# Fitting an antibody to a Legionella acyl carrier protein

This site on acyl carrier protein from Legionella sets acidic side chains beside hydrophobic patches of helix. Charges are costly to bury without partners, while nonpolar surfaces need a close fit, and a binder has to manage both. All structures and binding outcomes here come from computation, not experiment.

Target: MKREQVTERIQELFRDVFDDQSLVIHESMSSSNLATWDSLHHISLLVAIQNEFQIKFSLIEIQDLQNIGSIIDLILQHVNAE

Starting antibody Fv: VH: EVQLVESGGGLVQPGGSLRLSCAASGFTISNKVIHWVRQAPGKGLEWVAYIRVSFGTTYYADSVKGRFTISADTSKNTAYLQMNSLRAEDTAVYYCARFPVRPHRGSESYWGQGTLVTVSS VL: DIQMTQSPSSLSASVGDRVTITCRASQSIISFLAWYQQKPGKAPKLLIYSASSLQSGVPSRFSGSRSGTDFTLTISSLQPEDFATYYCQQVINLPFTFGQGTKVEIK

Predicted structure:
Amino acid sequence: MKREQVTERIQELFRDVFDDQSLVIHESMSSSNLATWDSLHHISLLVAIQNEFQIKFSLIEIQDLQNIGSIIDLILQHVNAE
Amino acid sequence: EVQLVESGGGLVQPGGSLRLSCAASGFTISNKVIHWVRQAPGKGLEWVAYIRVSFGTTYYADSVKGRFTISADTSKNTAYLQMNSLRAEDTAVYYCARFPVRPHRGSESYWGQGTLVTVSS
Amino acid sequence: DIQMTQSPSSLSASVGDRVTITCRASQSIISFLAWYQQKPGKAPKLLIYSASSLQSGVPSRFSGSRSGTDFTLTISSLQPEDFATYYCQQVINLPFTFGQGTKVEIK
């Protein structure tokens, strides 16, 4: 998959999880600069991503996430792995 | 008012086919996940299938993989379950549903009334 | 697949009794668990989401709790309208599996 395709899919997941159809994601967004992104939304988002892409993140991978850009990077690593 | 209404159930012979419909009103399915859940007479609930309508992402229970196909038509605001190669063990009431997955939105739980599928010779 | 083992399969209790129903997940589901009530001939009705959050319109006598992979639905004072079958469901990983159900009968 390409980065643009992943971004389109997670854009919908963010809108669904945060219950905000006007939300537009940017790669620099994180739980530190989006007030509604608390720990429960974070976990719910990761669950939604793992189900949508049929991937499983390790605890170390989850702990290393910094922002949406790093989430996209991690998704691409998993979906493009052979 | 949010509603899901199933239709298309009936009596069918083993090996036959049937298509169920799940008509939604009060919300648009285009950016939603729709599930099918079944319940055999006197038995518990069994999750059957899942569709994320926007991307067409689908998942199936092992018991129905290769025989059932979930789909959606956003112009009709309707999801479908195509059931092929039906077996007696597929006899059940079939529900379409939305489940709460968000921490603050439990009100996102909606179930239809169900439609009965009977597979019998 | 995540197996949800529900116990007991049935119970009888009197009006006013405290009733507990348990559900055990075969692996961690965090708090991604729902409890449903189903009356004969009706669709399931959501009672509890996220293991312990009470759905709007559900009486406060219903509560949910989690200890590790063990989940409990409690009815603090059973009422005549609580005669039903109760199901747990995990919603963390597909397939979103249900427990086998607990039938609650009023003596």

Numbering runs sequentially along each chain. Antibody residues are marked heavy or light, and each variant is built on the incumbent, the best design so far.

## Variant 1

Would heavy Y50D, S54R and R102K change binding relative to the starting design?

Result: Yes, predicted binding is far weaker. In the incumbent, heavy S54 hydrogen-bonds to target E12, heavy R102 forms a salt bridge with target D16, and heavy Y50 grazes target E52. An aspartate there might repel that glutamate, but without a reliable pose no single edit can be blamed.

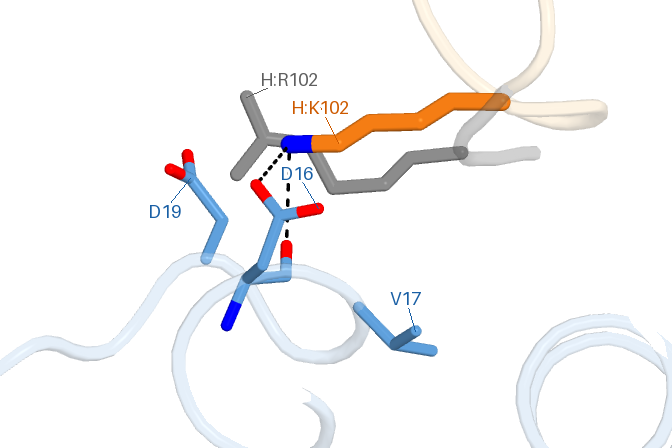
Heavy R102K near target D16, V17 and D19, with the old side chain gray, the new one orange and target residues blue. The close-ups each come from a single predicted structure, whose polar contacts are dashed; the description keeps to bonds found in a majority of the models.

## Variant 2

How does the heavy H104F variant bind compared with the incumbent?

Result: About equally well, by prediction. In CDR-H3, histidine rests against target H41, and phenylalanine reaches target L40 too. The extra contact brings no clear gain, so the incumbent stays.

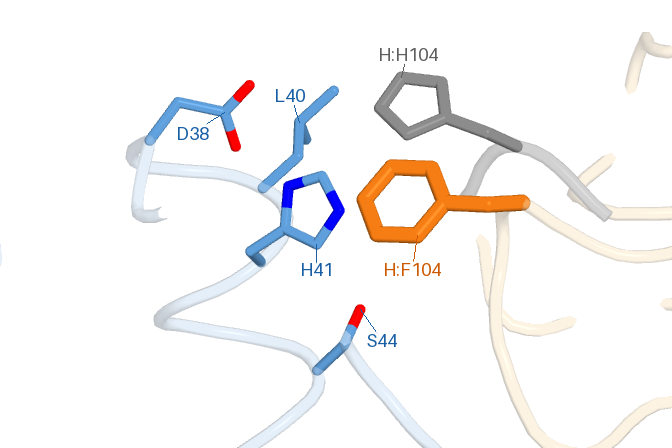
Heavy H104F beside target L40, H41 and S44.

## Variant 3

Is it correct that heavy V101R outperforms the incumbent?

Result: No, it is predicted to do far worse. This CDR-H3 valine has no steady target contact, and the arginine variant finds no dependable pose. The contacts do not explain why.

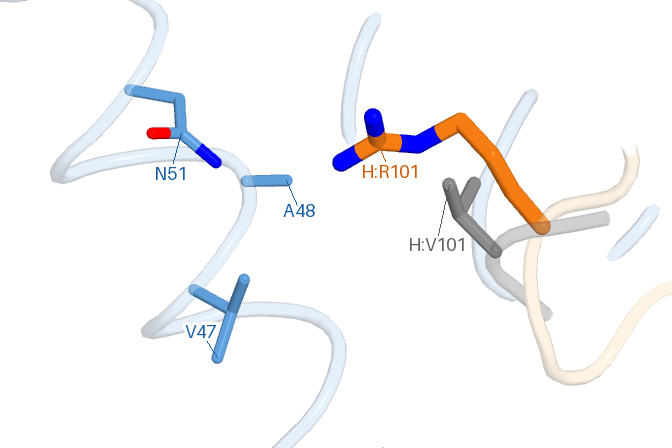
Heavy V101R with target V47, A48 and N51.

## Variant 4

Would heavy P103L make any difference to binding?

Result: Yes, predicted binding is stronger, and this becomes the incumbent. Proline lies against target L40. Leucine covers both target L40 and I43, and its backbone hydrogen-bonds to target S44, while heavy H104 gains contact with target V17. Leucine's reach and its backbone NH, which proline lacks, may both suit this helix.

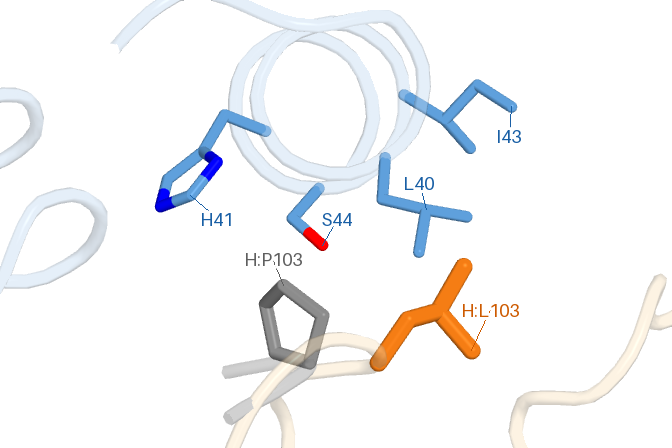
Heavy P103L beside target L40, I43 and S44.

## Variant 5

How does binding compare with heavy N31R and F55Y plus light V91Y?

Result: It is modelled as far weaker, with no trustworthy pose. Heavy F55 lies against target E8, R9 and E12, heavy N31 brushes target E12 and Q21, and light V91 has no steady contact. All three replacements are larger, so crowding is possible.

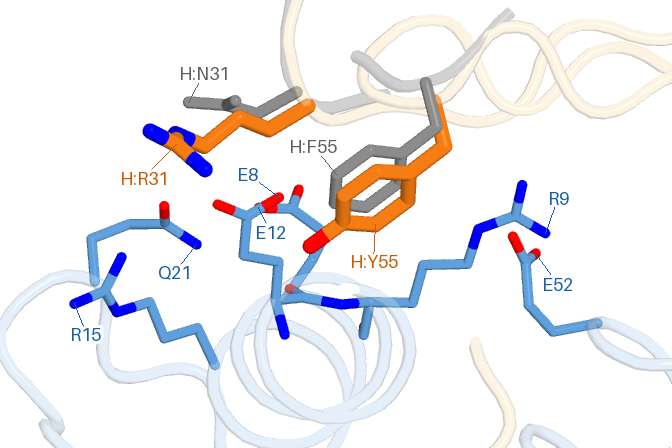
Heavy F55Y and N31R, laid onto the earlier pose, near target E8, R9, E12 and Q21.

## Variant 6

Does combining heavy H104F with light S31D and N93W outperform the incumbent?

Result: Yes, by a large predicted margin, and all three edits carry forward. In CDR-L3, asparagine only skims target N51 and K56, whereas tryptophan spreads across target V47, Q50, N51 and K56. Heavy F104 keeps the histidine's packing against target V17, L40 and H41 without its hydrogen bonds. Light position 31 has no steady contact either way, and heavy R102 loses its salt bridge to target D16. The broad indole ring is a plausible source of the gain, though it is not tested alone.

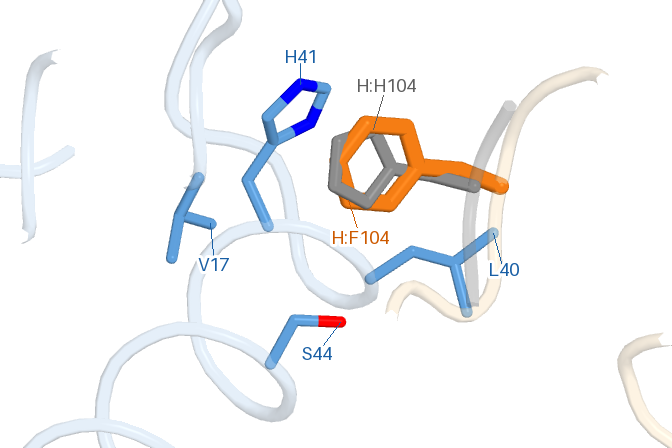
Heavy H104F among target V17, L40, H41 and S44.

## Variant 7

Would heavy R52I leave binding any different?

Result: Yes, far weaker in the prediction, with no credible pose. This CDR-H2 arginine touches target L13 and forms salt bridges with target D16 and E52. Isoleucine cannot pair with either acid, which probably removes an anchor.

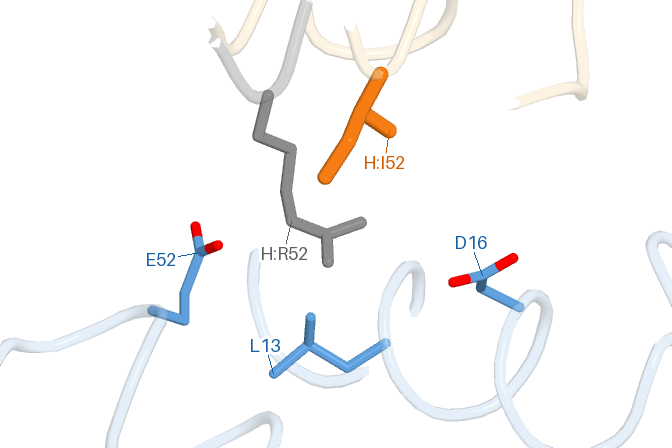
Heavy R52I near target L13, D16 and E52.

## Variant 8

How does the variant with heavy Y50F and R102Y bind?

Result: More weakly than the incumbent, as modelled. Heavy F50 packs more fully against target E52. Heavy R102 contacts target V17 and the D16 backbone, whereas tyrosine turns to target V47, A48 and N51 and hydrogen-bonds to target E52. Heavy T57 loses its own bond to that glutamate, and heavy L103 and F104 lose some packing. These losses seem to outweigh the gains.

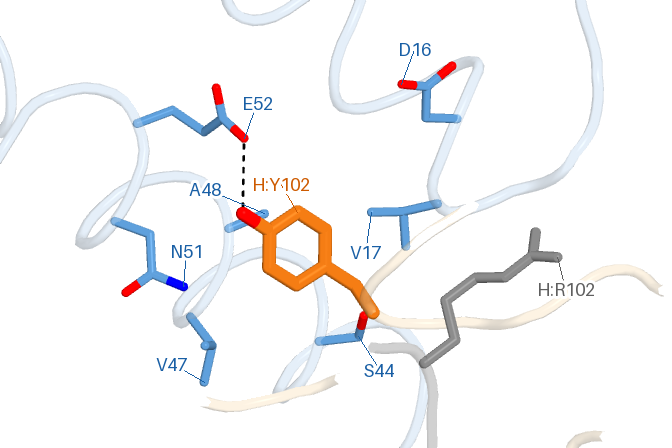
Heavy R102Y with target D16, V17, V47, N51 and E52.

## Variant 9

Do heavy R52E and L103G with light I30V improve on the incumbent?

Result: No, predicted binding is far poorer, and no pose is convincing. Glutamate puts negative charge where arginine pairs with target D16 and E52. Glycine removes the side chain covering target L40 and I43. Light I30 only brushes target I43, so the heavy edits are likelier causes.

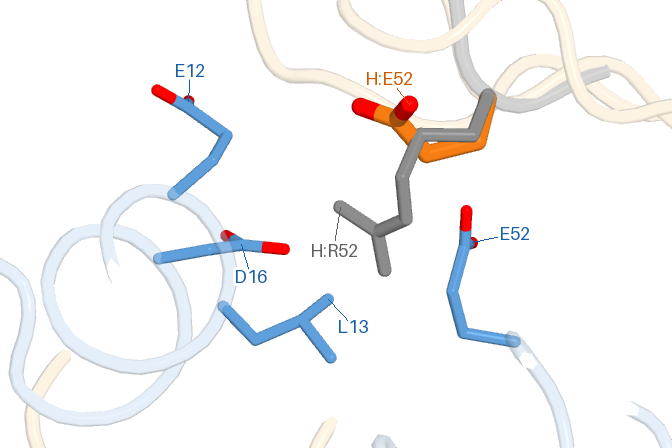
Heavy R52E, laid onto the earlier pose, near target E12, D16 and E52.

## Variant 10

Would heavy L103P and light W93N alter binding?

Result: Yes, it is predicted to be far weaker. Proline loses leucine's contacts with target L40, I43 and S44, and asparagine barely reaches the surface tryptophan covers. Heavy R52 and S54 gain bonds to target E12, apparently too little to offset losing both hydrophobic patches.

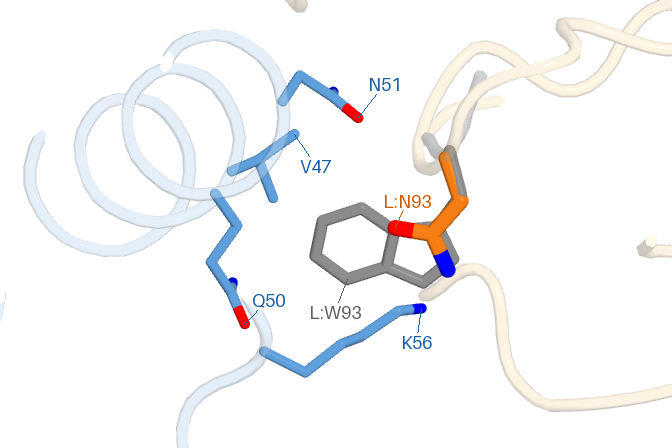
Light W93N beside target V47, Q50, N51 and K56.

## Variant 11

How does binding fare with heavy F55N and R102V plus light W93Y?

Result: It is computed to be far weaker, and the pose shifts. Heavy N55 retains only a slight touch on target E8, heavy V102 leaves target D16 and V17, and light Y93 lands on target L23, away from the tryptophan's patch. Heavy R52 also loses target E52. Three smaller side chains may no longer hold the original orientation.

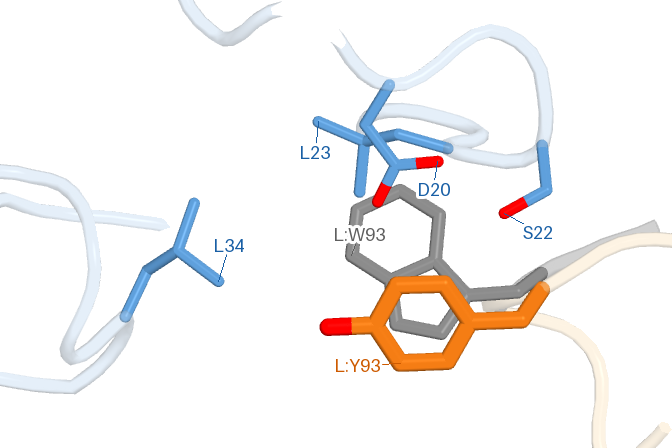
Light W93Y, with the old binder laid onto the new pose, near target D20, S22 and L23.

## Variant 12

Is it correct that heavy V101R with F104V outperforms the incumbent?

Result: Yes, it is predicted to bind better and becomes the incumbent. Where valine has no steady contact, heavy R101 forms salt bridges with target D16 and D19 and hydrogen-bonds to the D16 backbone. Heavy V104 rests on target D19, leaving phenylalanine's patch. Heavy R102 switches to the target L40 backbone, and heavy R52 and S54 engage target E12.

Heavy V101R fares badly in variant 3, so context matters. The smaller residue at heavy 104 may let the loop rearrange, although the intervening edits could also contribute.

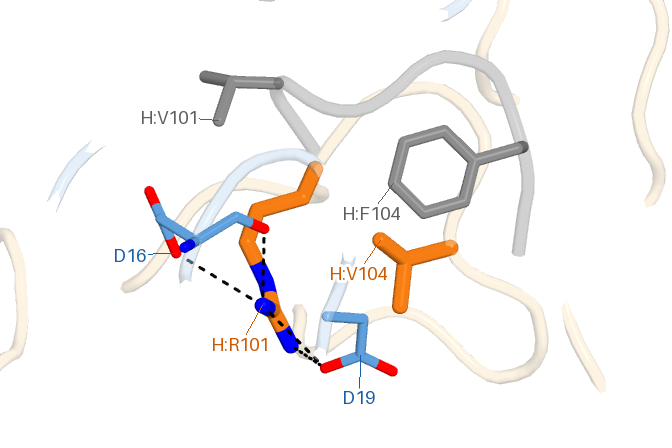
Heavy F104V and V101R, with the old binder laid onto the new pose, near target D16 and D19.

## Variant 13

Would heavy R101I and L103R change binding?

Result: Yes, the model has it weaker. Isoleucine gives up the salt bridges to target D16 and D19. Arginine merely grazes target S44, where leucine covers target L40 and H41. Heavy R102 moves back toward target D16 and V17. Charge and hydrophobic bulk each appear misplaced.

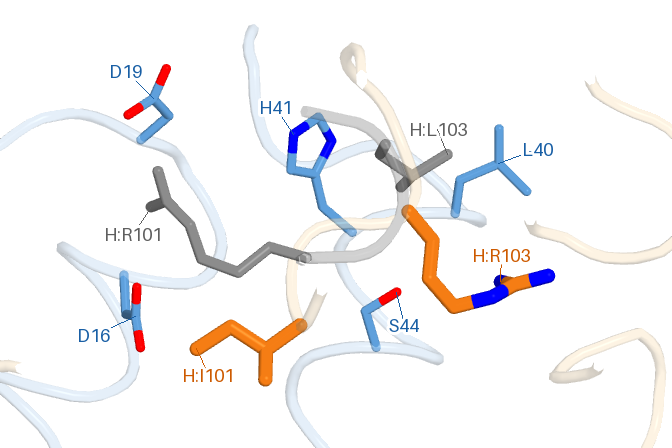
Heavy L103R and R101I near target D16, D19, L40 and H41.

## Variant 14

How does the variant with heavy S54R, R101S and V104H compare?

Result: It is expected to bind more weakly. Heavy S101 loses arginine's hold on target D16 and D19, a likely cost, while heavy H104 touches target D19 as valine does. Heavy R54 replaces serine's hydrogen bond to target E12 with a salt bridge, but heavy R52 loses its own.

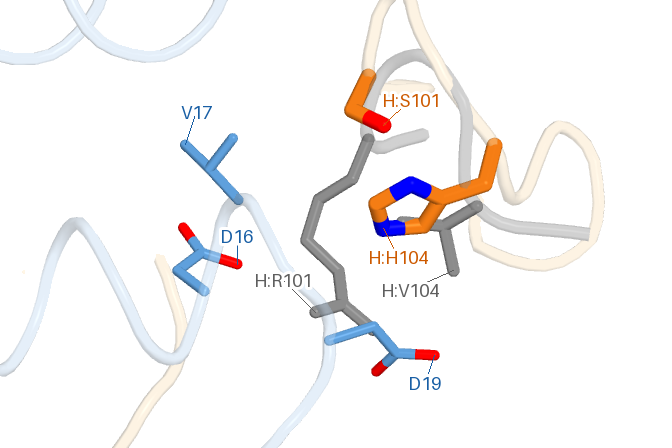
Heavy V104H and R101S near target D16, V17 and D19.

## Variant 15

Does heavy S54R with light L94T outperform the incumbent?

Result: No, it is predicted to underperform. Heavy R54 again takes target E12 from heavy R52, suggesting an exchange of salt bridges with little gain. Light T94 keeps the backbone bond to target N51 and adds a hydrogen bond to target Q54, but loses leucine's packing on N51. Either edit could account for the decline.

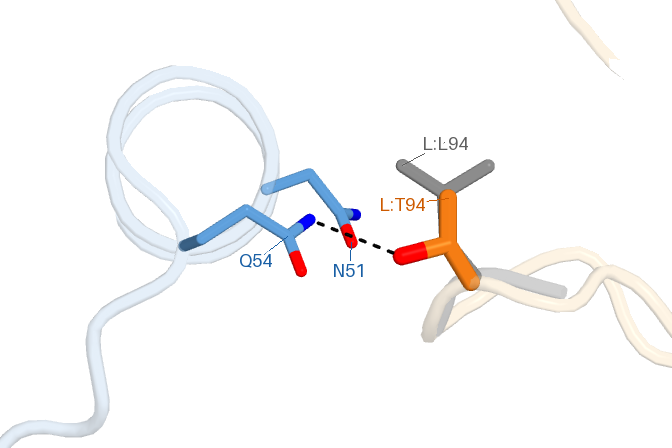
Light L94T beside target N51 and Q54.

## Variant 16

Would heavy S54V, Y59N and R101L affect binding?

Result: Yes, predicted binding is far weaker, without a reliable pose. Valine cannot repeat serine's hydrogen bond to target E12, and leucine cannot pair with target D16 and D19. Asparagine replaces the ring lying against target Q54. The damage may be cumulative.

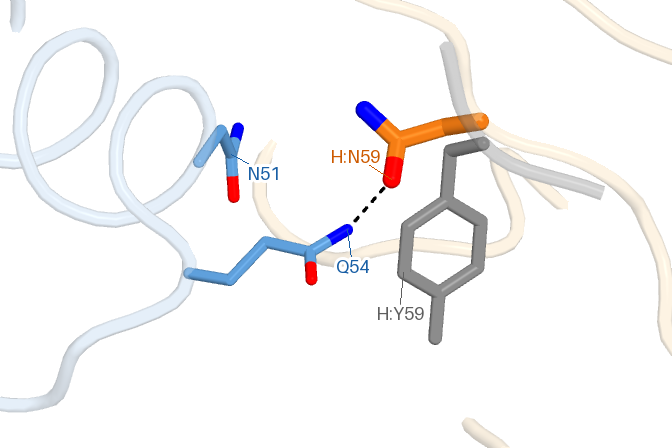
Heavy Y59N near target N51 and Q54.

## What does this target want?

The best design is variant 12, with a confidently modelled interface and far stronger predicted binding than the start. It carries heavy V101R, P103L and H104V, and light S31D and N93W.

Final sequence: VH: EVQLVESGGGLVQPGGSLRLSCAASGFTISNKVIHWVRQAPGKGLEWVAYIRVSFGTTYYADSVKGRFTISADTSKNTAYLQMNSLRAEDTAVYYCARFPRRLVRGSESYWGQGTLVTVSS VL: DIQMTQSPSSLSASVGDRVTITCRASQSIIDFLAWYQQKPGKAPKLLIYSASSLQSGVPSRFSGSRSGTDFTLTISSLQPEDFATYYCQQVIWLPFTFGQGTKVEIK

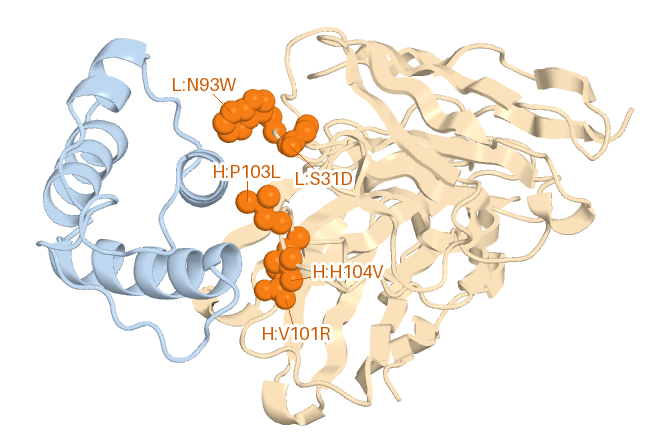
The final complex, with the target pale blue, the binder pale orange and side chains that differ from the start as orange spheres.

The predictions favor arginine facing the acids: heavy R52 for target E12, D16 and E52, and heavy R101 for target D16 and D19, the latter favored only in designs with heavy V104. Heavy S54 and T57 add hydrogen bonds through small polar side chains, and heavy R102 bonds to target S44 and the L40 backbone.

Elsewhere they favor hydrophobic and aromatic cover: heavy L103 on target L40 and H41, heavy F55 on target E8, R9 and E12, and light W93 across target V47, Q50, N51 and K56. Light F32, I92 and L94 extend that cover along the same helix.

They disfavor removing the anchoring arginines, adding one that competes for target E12, or shrinking the packing residues. Most of these edits are tested in groups, so their individual effects remain inferences.